The target is a bacterial 7,8-dihydroneopterin aldolase.

Target sequence: MIIKINEIQLFGYHGLYEEEKENGQNFIISLSIDIDYMDNNDKIENTLDYTKILNEVKDTFNQKRYNLIESLAVAISDNLMTNKKIKSLDISIKKESPPIDAKLSSVEVNLRKIR

Starting nanobody, numbered sequentially along the chain: EVQLQESGGGLVQAGGSLRLSCAASGSSVSIYNVGWYRQAPGKQREVVAVIVKNGRTWYVDSVKGRFTISRDNAKNTVYLQMNSLKPEDTAVYYCNVHIGRDPFVQEWGKGTLVTVSS

In silico complex, binder last:
Amino acid sequence: MIIKINEIQLFGYHGLYEEEKENGQNFIISLSIDIDYMDNNDKIENTLDYTKILNEVKDTFNQKRYNLIESLAVAISDNLMTNKKIKSLDISIKKESPPIDAKLSSVEVNLRKIR
Amino acid sequence: EVQLQESGGGLVQAGGSLRLSCAASGSSVSIYNVGWYRQAPGKQREVVAVIVKNGRTWYVDSVKGRFTISRDNAKNTVYLQMNSLKPEDTAVYYCNVHIGRDPFVQEWGKGTLVTVSS
């Protein structure tokens, strides 16, 4: 079963440039989670609690400042993969406020973790 | 050391408005990025709005169009105007200043409770 949690919007100070560290920017995080869903008895404890997943993403995002968004992606994915119900995880992280005089809409990192 | 005190919380009916204040002492609020966060019972603290020291603002999607963050440097105070309040806005609201690159170099207020009745 694939669960998608799309476009989580968080404000943070991740980034290598001084403008990013000082002023912060919007980050957009998307998850695609593959789970073994064989027993559901219509109970949340028998499936993936996506509210708990969201909270873990927010906690990791806010716990530490990373210079590189790929490092942030690794940290988030590693924490989520401690849930043994997850077979694989795809994470996308975009930053929408380019800190330079370039005509960019965003910079995006994609990472896949497989059990 | 900068100290923060929130005020303006209370009980309000759905659809109502409140204005929260975050008064700073010990340092000027103008040199910080200032955020409003909220924590509902049993949930993690989440960011609601930020005003960057350069004046740029940011809002979480669930409050866009309803909440406005502003700063009054003369009063050394940051405000959160909350309109069209909903029961899901019920939380303890905290202000926060960020004073560097390290997230452990932060100062928090003690919080003010907002309760929105249906």

Every structure and binding effect described here is a computational prediction, not a measurement.

The first round is V52S, in the binder's CDR2. The starting design has no reliable placement on the target, so we cannot say what Val52 touches. The thing to know about this swap is that it strengthens the predicted interaction, and it becomes the incumbent. Ser52 lies against the target's Asn23 and hydrogen bonds to its backbone, so the hydroxyl may supply a polar anchor that valine cannot.

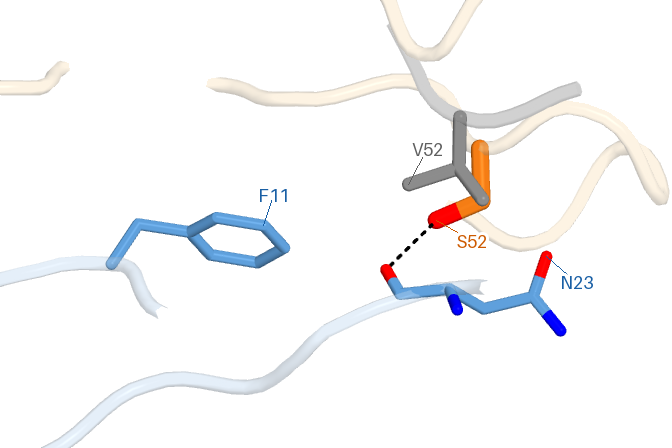
V52S beside target Phe11 and Asn23, with the old side chain gray, the new one orange and target residues blue. These views use one predicted model apiece and draw its polar contacts as dashes; the description keeps to bonds found in a majority of the models.

Next is R101N in CDR3, where the binder's Arg101 forms salt bridges with target Glu18 and Glu22 and leans on Lys21. Our calculations indicate that the swap disfavors complex formation. No convincing pose remains, probably because a short, neutral amide cannot replace the charge pairing with those helical glutamates.

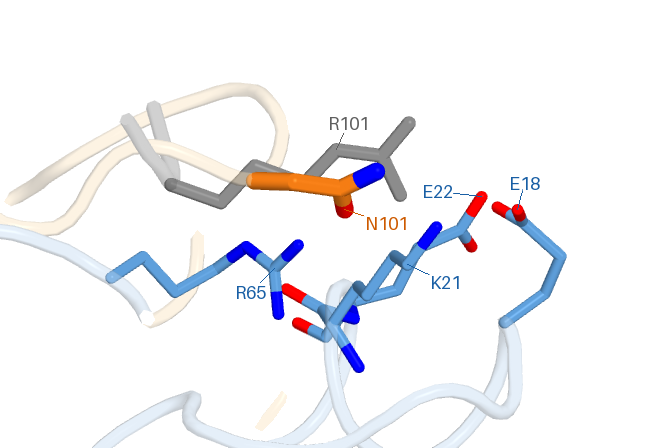
R101N with target Glu18, Lys21, Glu22 and Arg65.

R101T puts a small, branched alcohol in place of the same glutamate-bridging arginine. The predicted binding outlook is strongly negative. The binder again fails to settle, and threonine's lack of both reach and charge is the likely cause.

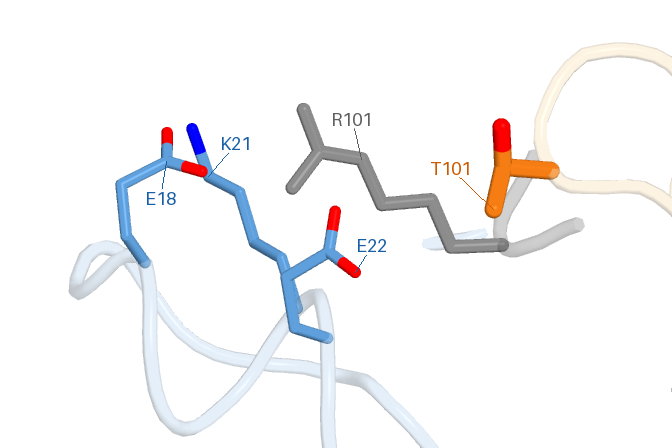
R101T laid onto the incumbent's pose, with target Glu18, Lys21 and Glu22.

In CDR2, K53Y replaces a lysine that pairs with the target's Glu22. Our model suggests that this greatly hinders recognition, leaving no dependable pose. Tyrosine offers a ring and a hydroxyl where the glutamate seems to need a positive partner.

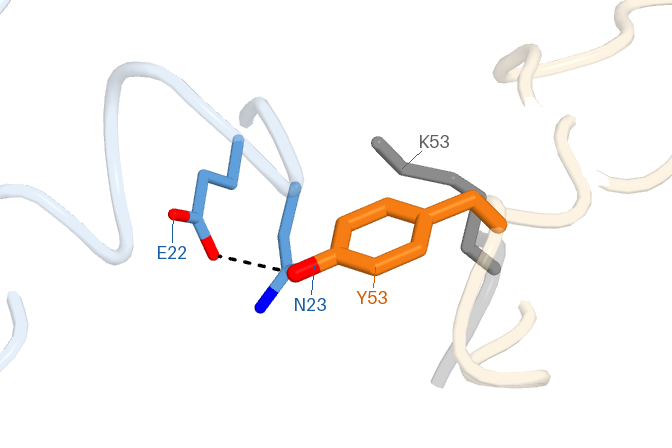
K53Y with target Glu22 and Asn23.

N33R changes CDR1, where the binder's Asn33 hydrogen bonds to target Tyr13 and the backbone of Glu22, and rests against Asn23. This swap is predicted to weaken the interaction severely. The complex loses its defined arrangement, plausibly because arginine is too long for a site built on close hydrogen bonds.

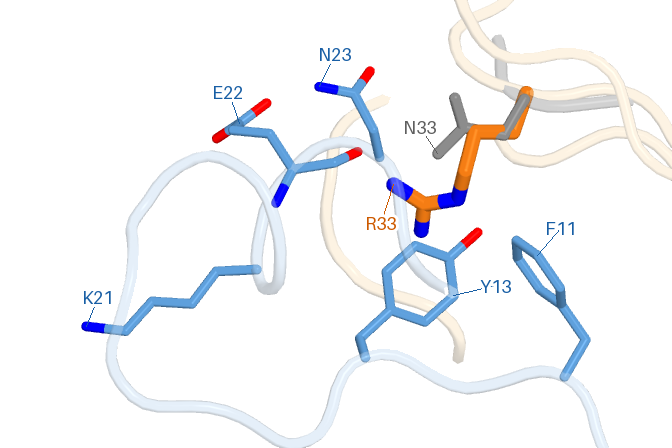
N33R laid onto the incumbent's pose, with target Phe11, Tyr13, Glu22 and Asn23.

H98F alters a CDR3 histidine that sits against target Phe11 and Tyr13 and hydrogen bonds to the latter. By our calculations it strongly disfavors complex formation, and no trustworthy pose emerges. Phenylalanine keeps a ring but has no polar side-chain atoms, which points to the hydrogen bond as the important feature.

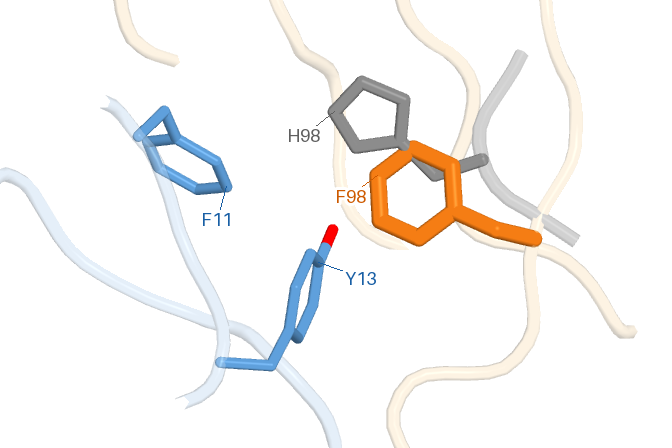
H98F with target Phe11 and Tyr13.

R101I tries a hydrophobic side chain where the binder's arginine meets target Glu18, Lys21 and Glu22. The computed outlook for binding is very poor, with no well-defined placement. Whatever isoleucine might gain against the lysine's aliphatic stem apparently cannot make up for the salt bridges.

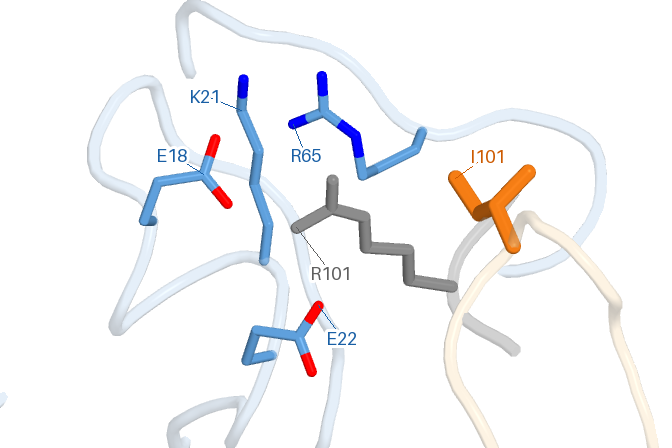
R101I laid onto the incumbent's pose, with target Glu18, Lys21, Glu22 and Arg65.

One position along, D102S replaces an aspartate that only grazes the target's Arg65. Our model suggests that this greatly enhances recognition, and it joins V52S in the incumbent. Ser102 itself just brushes target Tyr13 and Arg65, but contacts shift elsewhere. The binder's Arg101 gains a backbone-to-backbone hydrogen bond with target Lys21, its Asp61 a backbone hydrogen bond to target Gln9, and its Trp58 a contact with target Gln25, while its Phe104 leaves target Tyr13. Removing a negative charge beside Arg101 may help the loop settle against the acidic helix.

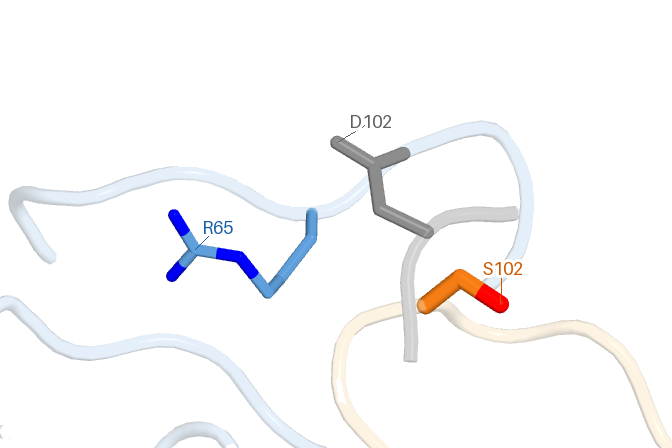
D102S with target Arg65.

P103A follows, at a CDR3 proline that rests on target Asn62 and Lys64. The main point is that it sharply weakens the predicted interaction. Ala103 makes only glancing contact with target Phe11, Tyr13 and Asn62. The binder's Phe104 now meets that asparagine, and its Trp58 loses target Gln25. Proline probably supplies both a contact surface and a restraint on the loop's shape.

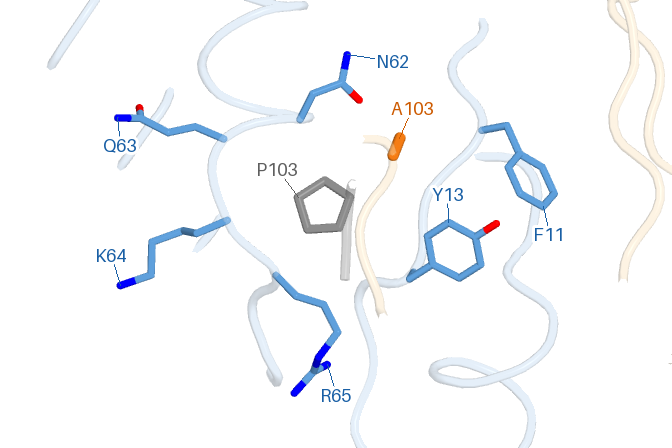
P103A with target Phe11, Tyr13 and Asn62 through Arg65.

W58N shrinks a CDR2 tryptophan that spreads across target Phe11, Gly24, Gln25 and Asn26. Our calculations indicate that the swap favors complex formation, so it is carried forward with V52S and D102S. Asn58 keeps only the Phe11 contact. Nearby, the binder's Asn54 trades packing against target Asn23 for a hydrogen bond, its Ser52 loses the bond to that residue's backbone, and its Asp61 no longer packs against target Gln9. The contacts do not readily explain the gain, though a smaller side chain may let CDR2 seat more comfortably.

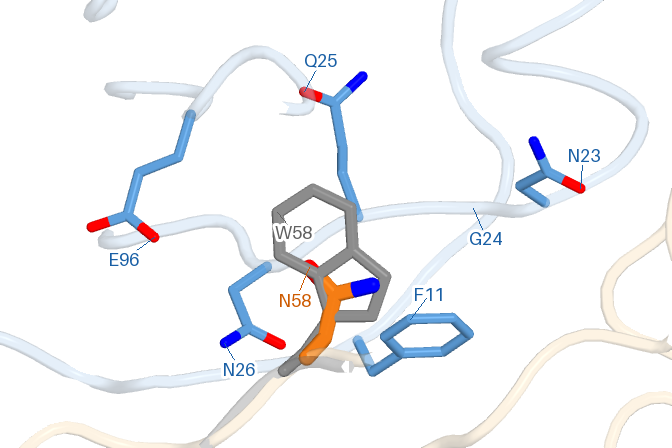
W58N with target Phe11, Asn23 through Asn26, and Glu96.

R101G removes the side chain of the binder's Arg101, which now bridges target Glu18 and Glu22 while its backbone bonds to Lys21. The modelled binding outlook is negative. A pose survives, but Gly101 merely skims target Arg65. The binder's Lys53 also loses its salt bridge to target Glu22, and its Pro103 comes away from target Asn62. As with the other replacements here, losing a long, positive side chain is the likely cost.

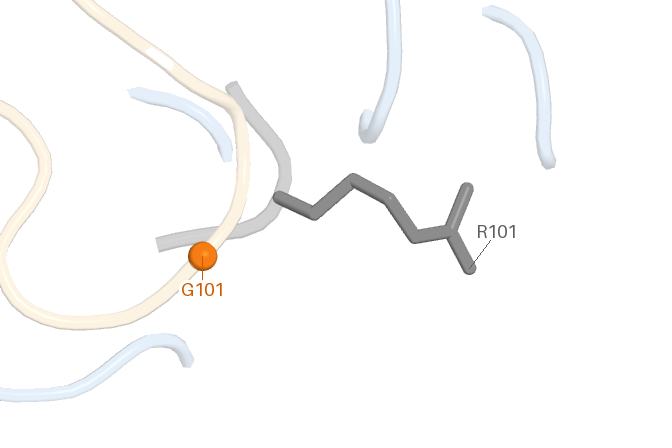
R101G, with the incumbent laid onto the new pose and no target residue near enough to draw.

H98Q puts an amide in place of the binder's histidine, which touches and hydrogen bonds to target Tyr13. Our model suggests that recognition is essentially unaffected, and the incumbent keeps His98. Gln98 preserves the hydrogen bond and contacts target Phe11, while the binder's Arg101 loses target Glu18 but picks up Tyr13. Set beside the phenylalanine result, this suggests that a polar partner for Tyr13 matters more than a ring.

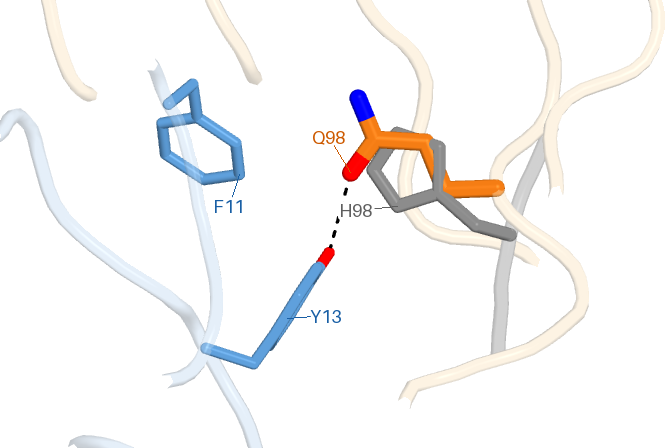
H98Q with target Phe11 and Tyr13.

I31L moves a methyl branch on a CDR1 residue with no persistent target contact. The swap is predicted to weaken the interaction. Leu31 makes no lasting contact either. Elsewhere some contacts appear and others vanish, including the backbone bond between binder Arg101 and target Lys21. An indirect effect on loop shape is possible, but the contacts give no clear explanation.

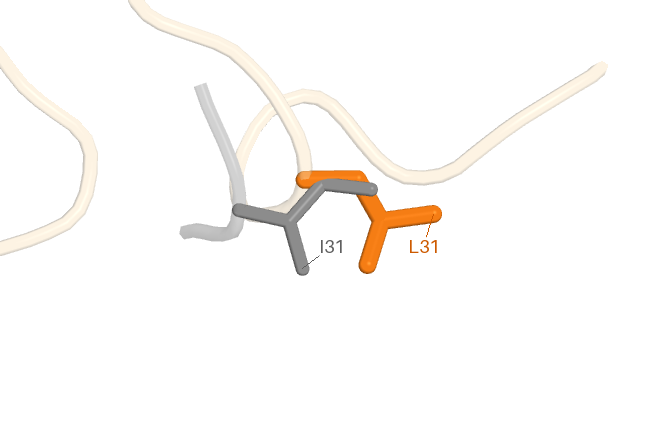
I31L, with no target residue near enough to draw.

K53N exchanges the binder's lysine, still paired with target Glu22, for a short amide. The calculations indicate that this heavily disfavors complex formation, and the binder has no credible placement. A large and a small neutral residue have now both failed here, so the charge is probably what counts.

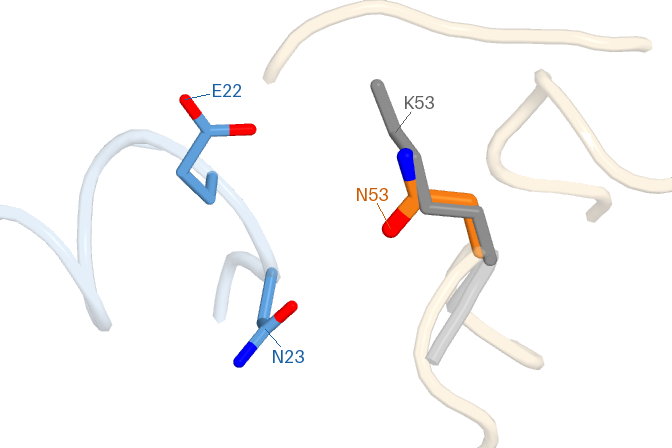
K53N laid onto the incumbent's pose, with target Glu22 and Asn23.

R56G takes out a CDR2 arginine that forms a salt bridge with target Glu19 and lies along Asn23. The predicted outlook for binding is much worse. Gly56 holds on to nothing, and a new contact between binder Gln44 and target Leu54 does not compensate. The lost charge pair is the likeliest reason, perhaps compounded by glycine's flexibility.

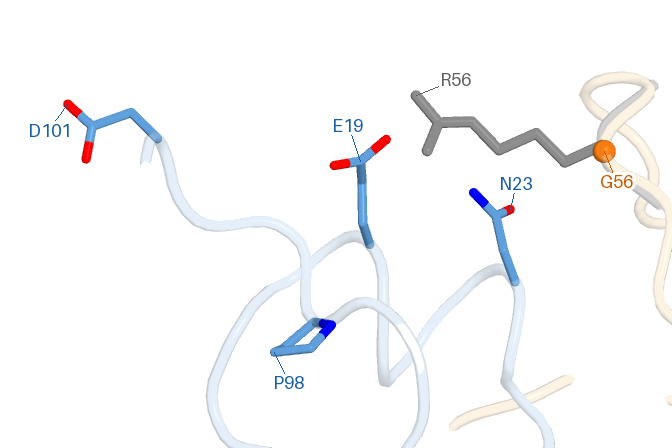
R56G with the target's Glu19, Asn23, Pro98 and Asp101.

N33H sets a ring where the binder's asparagine hydrogen bonds to target Tyr13 and the Glu22 backbone. Our model suggests that it badly hinders recognition, with no reliable pose. Histidine can form hydrogen bonds, as can arginine, so this site seems to depend on asparagine's particular size and geometry.

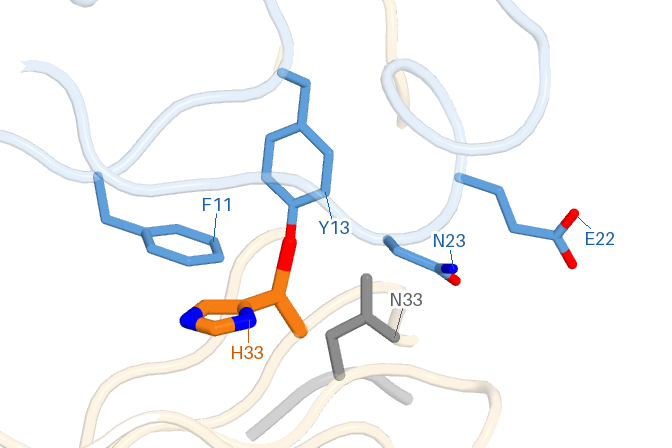
N33H with target Phe11, Tyr13, Glu22 and Asn23.

P103K puts a flexible, charged side chain where the binder's proline meets target Asn62 and Lys64. What matters here is that the predicted interaction becomes far weaker. Lys103 is left with a faint touch on Asn62. As with alanine, giving up proline's compact, rigid ring probably costs the loop its fit.

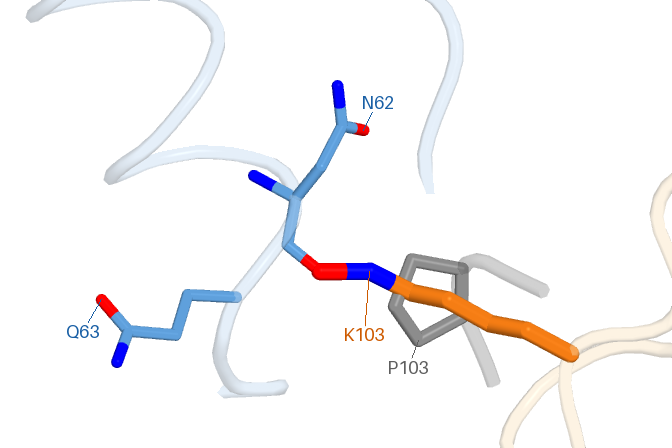
P103K, with the incumbent laid onto the new pose, beside target Asn62 and Gln63.

The best design overall carries V52S, W58N and D102S. It has a confidently modelled interface and is predicted to bind far better than the starting nanobody.

Final sequence: EVQLQESGGGLVQAGGSLRLSCAASGSSVSIYNVGWYRQAPGKQREVVAVISKNGRTNYVDSVKGRFTISRDNAKNTVYLQMNSLKPEDTAVYYCNVHIGRSPFVQEWGKGTLVTVSS

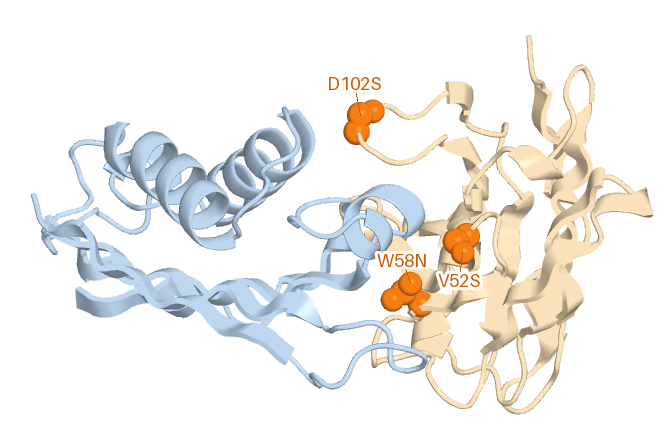
The whole final complex, with the target pale blue, the binder pale orange and side chains that differ from the start as orange spheres.

Against this target, the predictions favor long, positive side chains facing the acidic helix: binder Arg101 for target Glu18 and Glu22, Lys53 for Glu22, and Arg56 for Glu19. Every neutral replacement tried at those positions fares worse. They also favor well-fitted hydrogen-bond partners for the target's Tyr13, meaning asparagine at binder position 33 and histidine or glutamine at 98. The binder's Val47, Val50 and Asn58 cover target Phe11, though the valines are untested, and its Pro103 suits the surface at target Asn62 and Lys64.

Around those anchors, the predictions prefer small polar residues on the binder: serine at 52 and 102, and asparagine at 58, even though tryptophan touches more of the target. They argue against extra bulk at 33, a nonpolar ring at 98, aspartate at 102 and replacing the proline at 103. Even the binder's Ile31, with no steady contact of its own, is predicted to serve better than leucine.